# Minibinder mutations against a Robertkochia fibronectin type-III domain-containing protein

The target was a fibronectin type-III domain-containing protein from Robertkochia.

Target sequence: MRTTGYIFLLALVLSLFSCGGDESPAGPPESPRLVFPENNSECLEGEVSAQSPNISTIQFRWEASSGASGYTLTIRNLNSGVTITESTTSTSFPVTLIRGTPYAWSVRANSETTSSPESATWKFFNAGDGVTSYAPFPADLIYPKSGATVNLDASGSLELRWEGADVDNDIAAYEVLFDTQDPPVTNIGGNGPAESLMVNALQPGTTYYWRIITTDESGNRSTSEVSQFATAN

Starting binder sequence: MKLEITVESKVDNVEDAIKILKEAELYVEFNVKDEEFKEKFLSKLSEEIDKLKKSDGKLTLKPFKFELDYKNGGSTSNELEVKYTKK

The predicted pose of the binder on its target:
Amino acid sequence: MRTTGYIFLLALVLSLFSCGGDESPAGPPESPRLVFPENNSECLEGEVSAQSPNISTIQFRWEASSGASGYTLTIRNLNSGVTITESTTSTSFPVTLIRGTPYAWSVRANSETTSSPESATWKFFNAGDGVTSYAPFPADLIYPKSGATVNLDASGSLELRWEGADVDNDIAAYEVLFDTQDPPVTNIGGNGPAESLMVNALQPGTTYYWRIITTDESGNRSTSEVSQFATAN
Amino acid sequence: MKLEITVESKVDNVEDAIKILKEAELYVEFNVKDEEFKEKFLSKLSEEIDKLKKSDGKLTLKPFKFELDYKNGGSTSNELEVKYTKK
Repeated sequence: MRTTGYIFLLALVLSLFSCGGDESPAGPPESPRLVFPENNSECLEGEVSAQSPNISTIQFRWEASSGASGYTLTIRNLNSGVTITESTTSTSFPVTLIRGTPYAWSVRANSETTSSPESATWKFFNAGDGVTSYAPFPADLIYPKSGATVNLDASGSLELRWEGADVDNDIAAYEVLFDTQDPPVTNIGGNGPAESLMVNALQPGTTYYWRIITTDESGNRSTSEVSQFATAN
Repeated sequence: MKLEITVESKVDNVEDAIKILKEAELYVEFNVKDEEFKEKFLSKLSEEIDKLKKSDGKLTLKPFKFELDYKNGGSTSNELEVKYTKK
């Protein structure tokens, strides 16, 4: 009698482990919705360090995601490119960051089996003493994606696309640096405040590098990261 | 809990590499609560900075990441690992 019960229990356990072999029981968690710091903002609410006035602690917050058991917070210093990744089970997390510095941040929700898509990416300045005007955030390079191989049109042309943002909402113009060197140094201009530029006469089978200079109405400037792409043969 | 510090941008000179390592030092000093792990990590970063200062002034650093693997609440194997990875 007890031996038969063991066999049934063991078979049930094995069936559960075998059931749904290629399928997850549930879909991934929802991507989190961000709350604080707000997108394209100057964050004045940081707790300034008594030990070092050039840093402050920011309480990052997001909404709980259905199906999540934890979260991964990603923070990027937009000046240095240094990226911090933290894991937490809470919907908030304190991080001490450099003042007077622009950051981008996003959150991914995790379950035991899967992860959500990344949230939107929000940007903010961690406010510093005496700063009354902020340079534009470095532009996000949208297309081509860095590391991609792309096809040219019949004329050897390709449209570059990017997105700029500014706390002051006063971007005046973009300029594109574009060539085969890393970093690129050739300025090919832009289309005023437009966030795209057609580049012509590109060669197939070639790696190109590009970056964006953003200028606001006050003459403040930022320079994006370098992106690269290859053209198909 | 796992902390990861990465650099997505190309670093091709000693001065910029040192600035990035000093930013990592600031982060660890003010964000890591495990004092024994913090001390080991900061000591390791200081060594790496000193090595860079003593280089011949020629450096080709590829994109790299530091990976800090520490656990709150009592792992006895809080090892500091510094990885350089190609991107």

All structures and binding outcomes described here were computed, and none was measured.

## The first helix and its surroundings

The first design, I20V with E23L, was a poorer predicted binder than the starting sequence. In the binder's first helix, Glu23 had hydrogen-bonded to target Asn77 and Ser80 while lying against Val82 and Ile98. Leucine cannot make those bonds and kept only the Val82 contact, which binder residue 20 also retained. The binder moved, and the backbone pairing of its first strand with the target slid by two residues. The starting sequence remained the current lead.

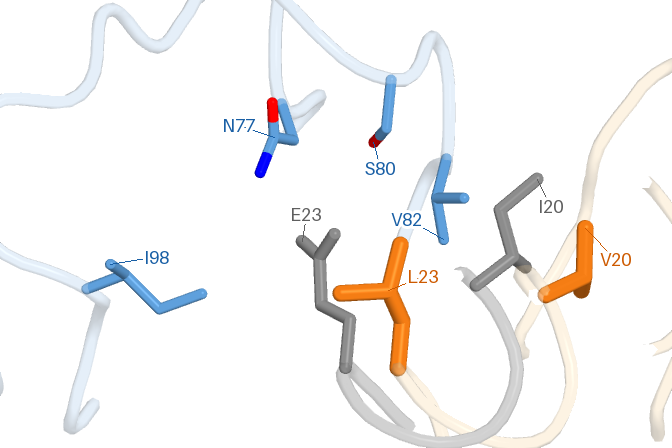
E23L and I20V near Asn77, Ser80, Val82 and Ile98, with old side chains gray, new ones orange and target residues blue. The close-ups each come from a single predicted structure, whose polar contacts are dashed; only those that persist from model to model count as bonds in the text.

Combining K2R, E4P and E23I also gave a poorer predicted binder. Binder Ile23 touched only target Val82, and Pro4, lacking an amide hydrogen, lost the backbone bond that Glu4 had made with target Thr85. Arg2 gave up the faint contacts of Lys2. The strand slid again, and either the proline or the missing Glu23 bonds could have been responsible.

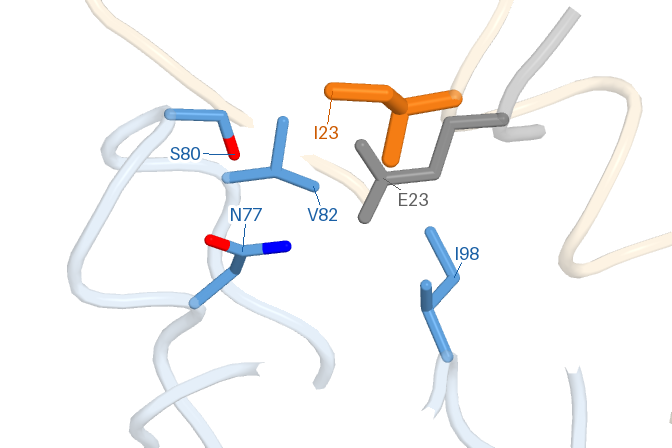
E23I beside target Asn77, Ser80, Val82 and Ile98.

With K10R and Y27L, the design was a better predicted binder and became the current lead. Binder Arg10 preserved the lysine's salt bridge to target Asp182. Leu27 stayed against target Ile84 but gave up the tyrosine's Val95 contact and hydrogen bond to Glu86, while binder Ser9 gained a bond to the backbone of target Ser80. A smaller hydrophobic residue may have let the helix settle more comfortably, though neither mutation was tested alone.

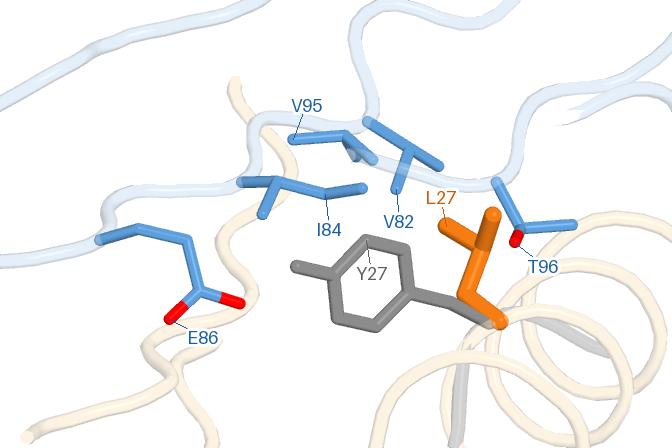
Y27L among target Val82, Ile84, Glu86, Val95 and Thr96.

E25Q and N72D left predicted binding about the same, and neither was kept. Both binder positions lacked a lasting target contact before and after, consistent with their charges mattering little to the interface.

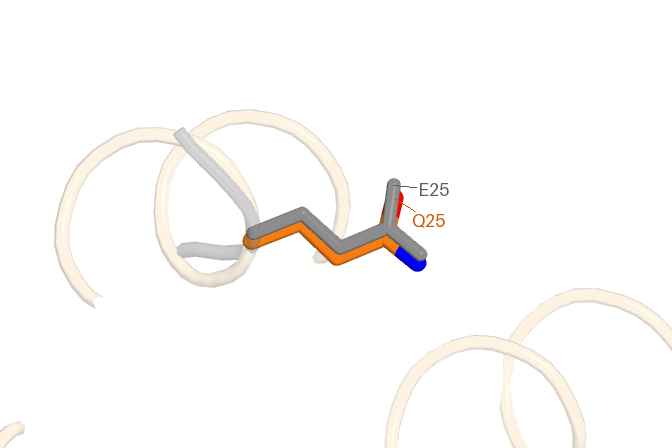
E25Q, with no target residue close enough to be drawn.

## The paired strand and the helix beside it

A design carrying M1G, T6S and A24V was a better predicted binder, and all three mutations were carried forward in the current lead. Binder Gly1 lost the methionine's contact with target Phe93 and only grazed Ser87. Ser6 kept the backbone bond to target Thr83, and Val24 lightly touched target Val82, where alanine had made no regular contact. In this design, binder Lys2 also paired with the backbone of target Ser87. A flexible terminus might have eased that pairing, but the credit could not be assigned to one mutation.

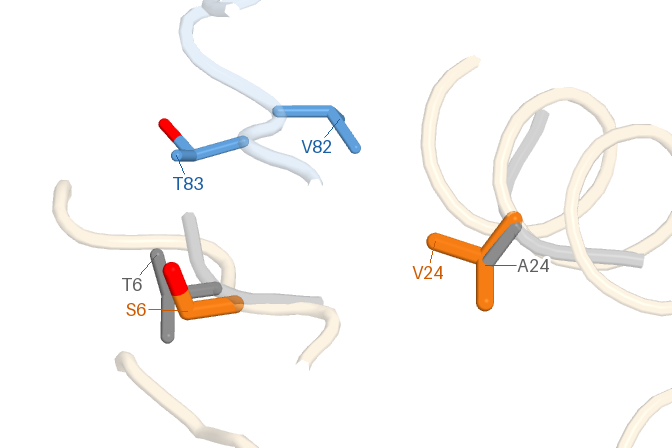
T6S and A24V near target Val82 and Thr83.

E4T together with F30Q made a poorer predicted binder. Binder Thr4 maintained the backbone bond to target Thr85. Phe30 had rested against target Ser52, Ile55 and Thr96, whereas Gln30 reached only the latter two. The broad aromatic ring probably covered this patch better than a flexible polar side chain could.

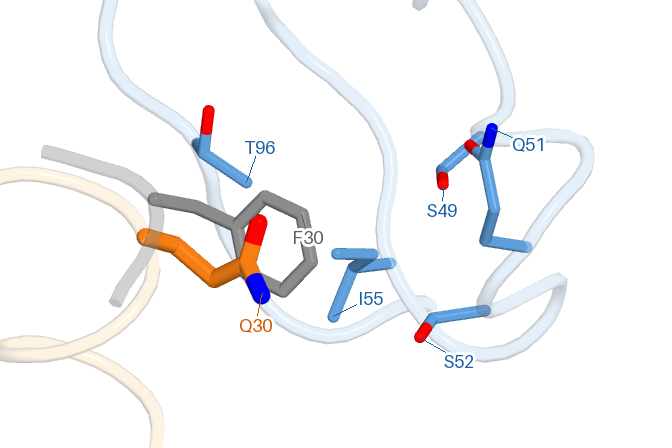
F30Q near target Ser52, Ile55 and Thr96.

The combination of S6P, E23Q and F30I was a far poorer predicted binder. No reliable placement on the target emerged, so its contacts could not be read. Proline removed the amide hydrogen at binder position 6, which had paired with target Thr83, while the other mutations removed the Glu23 charge and the Phe30 ring. Any of these could have contributed.

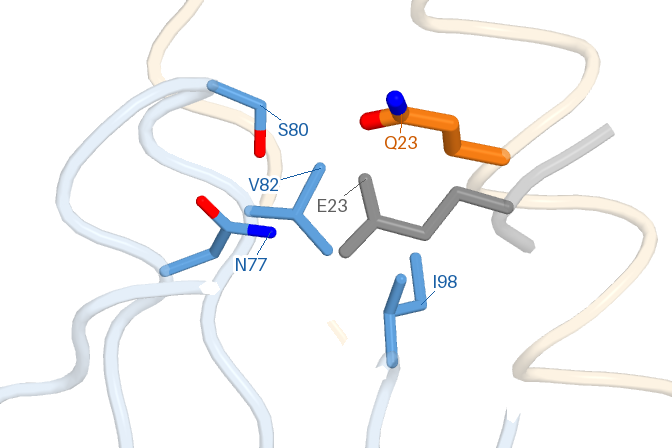
E23Q with target Asn77, Ser80, Val82 and Ile98.

K2E, L27V and F30L likewise produced a far poorer predicted binder. Binder Glu2 kept its backbone pairing with target Ser87 but lost a further bond to that residue. Leu30 no longer reached target Ser52, and binder Asn31 stopped resting against target Thr96. New contacts from binder Val27 to target Ile84 and binder Arg10 to target Val226 did not compensate. Shrinking two helix side chains on successive turns may have loosened the fit.

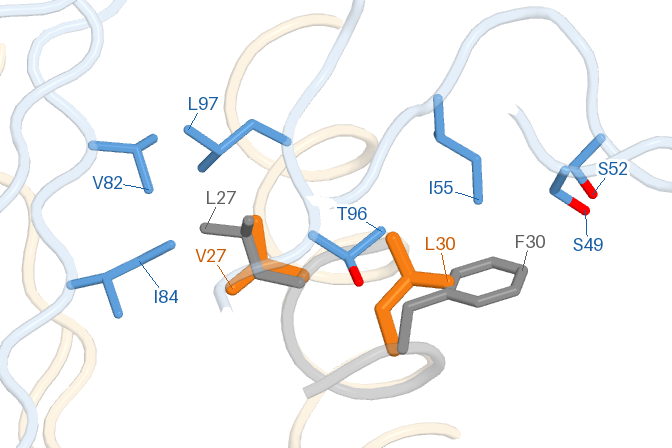
F30L and L27V near target Ser52, Ile55, Val82, Ile84 and Thr96.

Introducing I5S and L26S yielded a far poorer predicted binder. Binder Ile5 had only brushed target Val82, Thr83 and Ile84, while Leu26 had lain against target Ile98; neither serine held a contact. The binder changed position, losing the contacts of its Lys2 and Leu3 with target Ser87 and Glu86. The two hydrophobic side chains may have supported the binder's own fold as well as the interface.

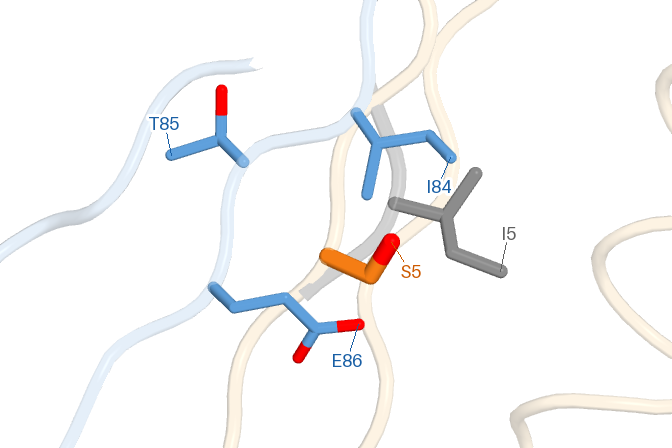
I5S near target Ile84, Thr85 and Glu86, with the old binder laid onto the new pose.

The K2N and L27S design was a poorer predicted binder than the current lead. Binder Asn2 lost the backbone bonds to target Ser87. Ser27 merely skimmed target Ile84, in place of the leucine's light contacts with Val82 and Thr96. Binder Phe30 lost target Ser52, although Arg10 gained target Val226. Leucine may have been a useful spacer beneath the helix, but fraying at the strand's start was another plausible cause.

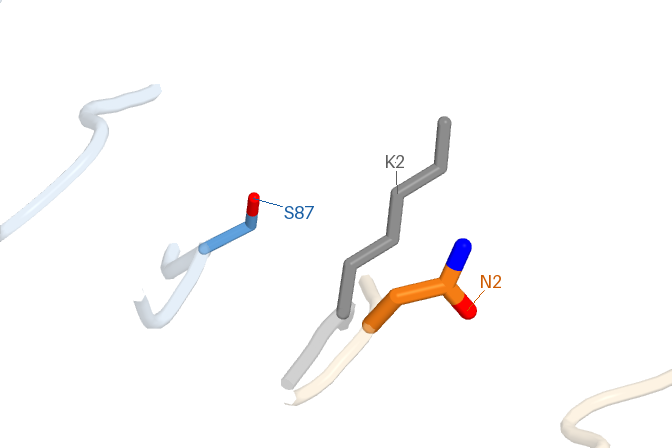
K2N beside target Ser87.

## The connecting loop and the helix face

S9P, V11T and N72D gave a predicted binder about equal to the current lead, which was retained. None of the original residues had a persistent target contact at this stage. Binder Pro9 came to rest against target Gly81 without evident benefit, while Thr11 and Asp72 stayed clear of the target.

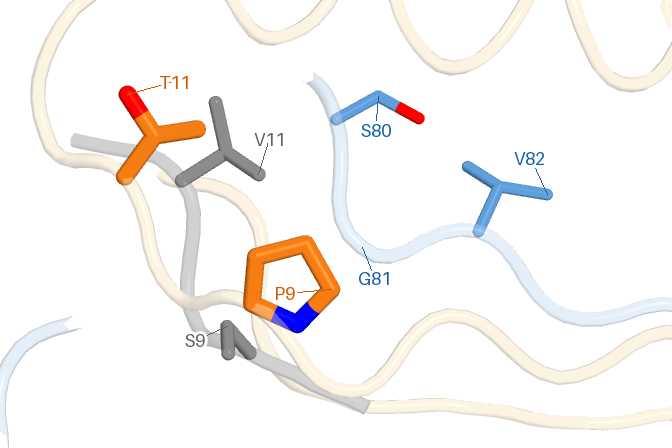
S9P and V11T near target Ser80, Gly81 and Val82.

Pairing E23K with F30L resulted in a far poorer predicted binder. The complex could not be modelled with confidence. Lysine reversed the charge at binder position 23 and could not accept hydrogen bonds from target Asn77 and Ser80, while leucine removed the ring over target Ile55 and Thr96. Weakening both sites together was a likely explanation.

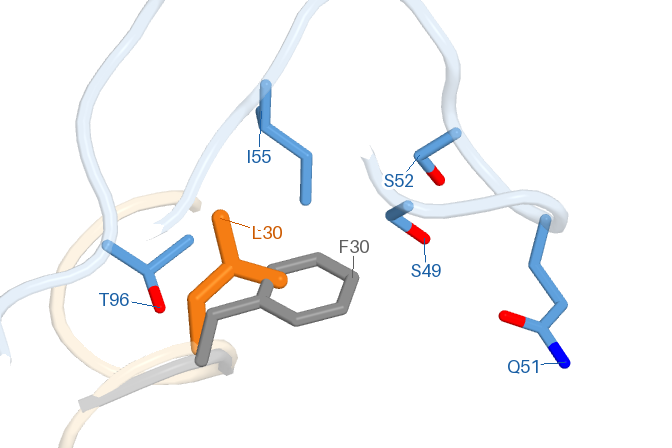
F30L near target Ser52, Ile55 and Thr96.

With I20M and V24L, predicted binding was essentially unchanged, and the current lead stood. Binder Met20 made fuller contact with target Val82 than isoleucine had, while Leu24, like valine, just reached it. Extra hydrophobic bulk here seemed tolerated but unrewarded.

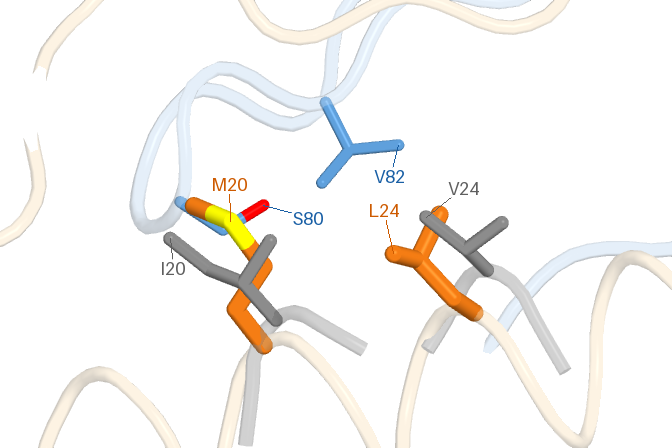
I20M and V24L next to target Ser80 and Val82.

A poorer predicted binder came from E8H, E23S and N31S. Binder residue 8 still only grazed target Gly81. Ser23 lost the bonds to target Asn77 and Ser80, and Ser31 lost the asparagine's bond to the target Thr96 backbone. Binder Phe30 also left Thr96, though Val7 and Leu27 gained target Gly81 and Ile98, respectively. Serine was presumably too short at both helix positions, despite being polar.

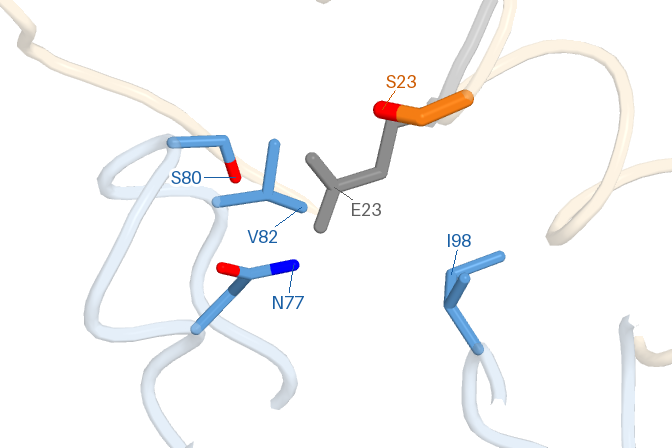
E23S near target Asn77, Ser80, Val82 and Ile98.

## The strand edge and the helix anchors

E4D with N31D was a far poorer predicted binder. Binder Asp4 kept the backbone bond to target Thr85. Asp31 still hydrogen-bonded to target Thr96, but no longer to its backbone, and both it and binder Phe30 lost their close fit against that residue. Asparagine can donate a hydrogen bond to a backbone carbonyl and aspartate cannot, which may explain the loss. Aspartate's weak preference for strands could also have mattered at position 4.

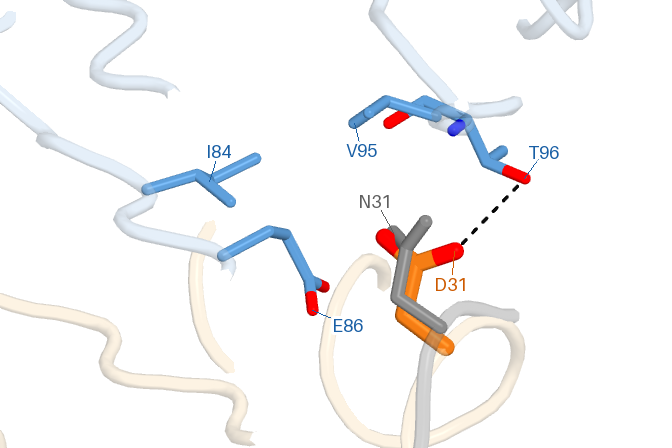
N31D among target Ile84, Glu86, Val95 and Thr96.

The design with I5F, V7T and E8K was a poorer predicted binder. Binder Phe5 leaned on target Ile84, and Thr7 added a bond to the target Gly81 backbone while staying against Val82. Lys8 lost only a faint Gly81 contact. These mostly added contacts did not explain the outcome.

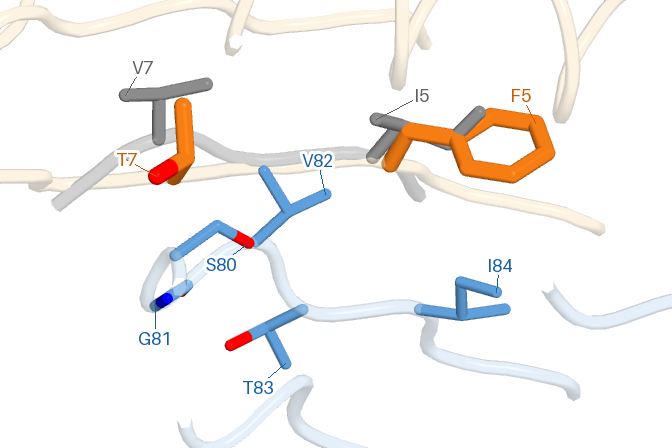
V7T and I5F along target Gly81, Val82, Thr83 and Ile84.

E23L and L26I together made a poorer predicted binder. Binder Ile26 preserved the contact with target Ile98. Leu23 also touched Ile98, but lost Val82 and the bonds to Asn77 and Ser80, again suggesting that hydrophobic contact could not replace the glutamate's hydrogen bonds.

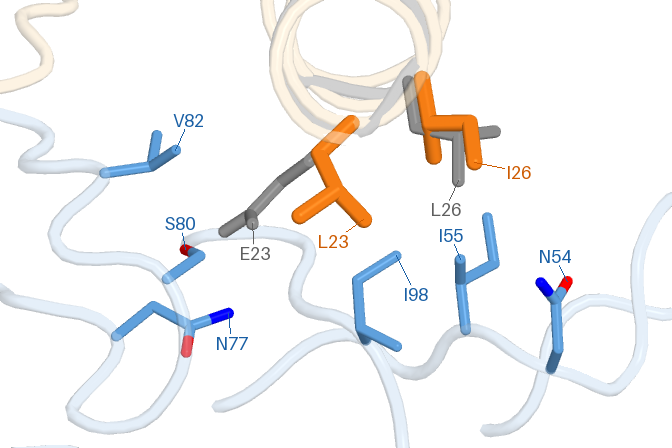
E23L and L26I near target Asn77, Ser80, Val82 and Ile98.

Bringing in E8M, I20V and N31H gave a poorer predicted binder. Binder Met8 and Val20 kept their predecessors' slight contacts. His31 retained the bond to the target Thr96 backbone and additionally reached Ile84 and Val95, but binder Phe30 lost target Ser52. The bulkier histidine may have displaced the neighbouring ring, though its effect was not isolated.

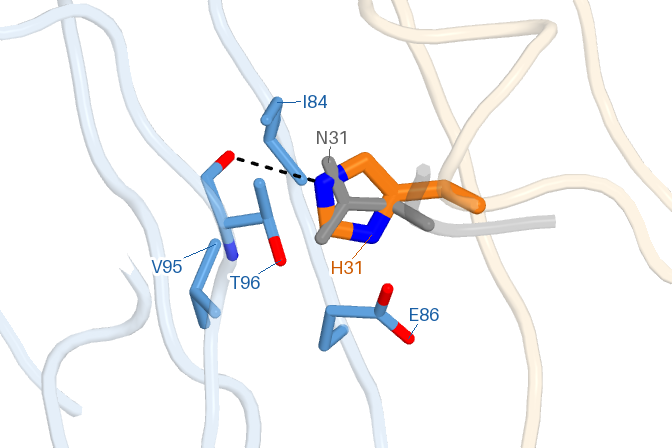
N31H against target Ile84, Val95 and Thr96.

## What the target wants from a binder

The best design carried M1G, T6S, K10R, A24V and Y27L. It was a better predicted binder than the starting sequence, with a confidently modelled interface.

Final binder sequence: GKLEISVESRVDNVEDAIKILKEVELLVEFNVKDEEFKEKFLSKLSEEIDKLKKSDGKLTLKPFKFELDYKNGGSTSNELEVKYTKK

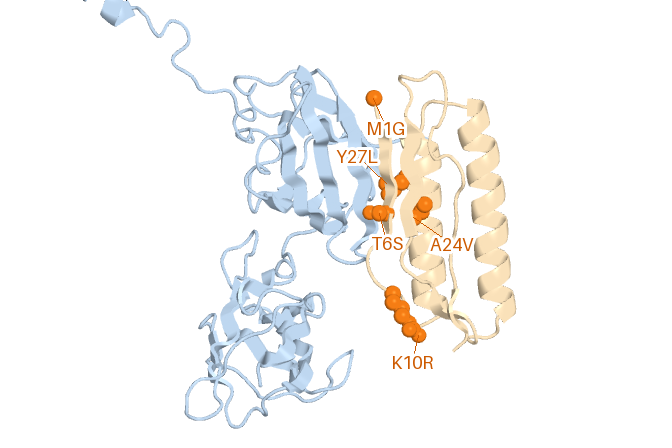
The whole final complex, with the target pale blue, the binder pale orange and side chains that differ from the start as orange spheres.

The predictions favored a binder strand whose positions 2, 4 and 6 paired through the backbone with target Ser87, Thr85 and Thr83, with hydrophobic Leu3 and Val7 against target Glu86 and Val82.

On the binder's helix, they favored glutamate at 23 to bond with target Asn77 and Ser80, leucine at 26 against target Ile98, phenylalanine at 30 over target Ser52, Ile55 and Thr96, and asparagine at 31 to bond with the Thr96 backbone. Leucine was favored at 27, while positions 20 and 24 tolerated larger hydrophobic residues.

The predictions argued against proline at strand positions 4 and 6, serine in place of hydrophobic residues 5, 26 and 27, and every tested replacement of Glu23, Phe30 or Asn31. Because mutations always came in combination, these preferences remained inferences. Preserving the existing hydrogen bonds and the fit of the aromatic ring appeared to matter more than adding contacts.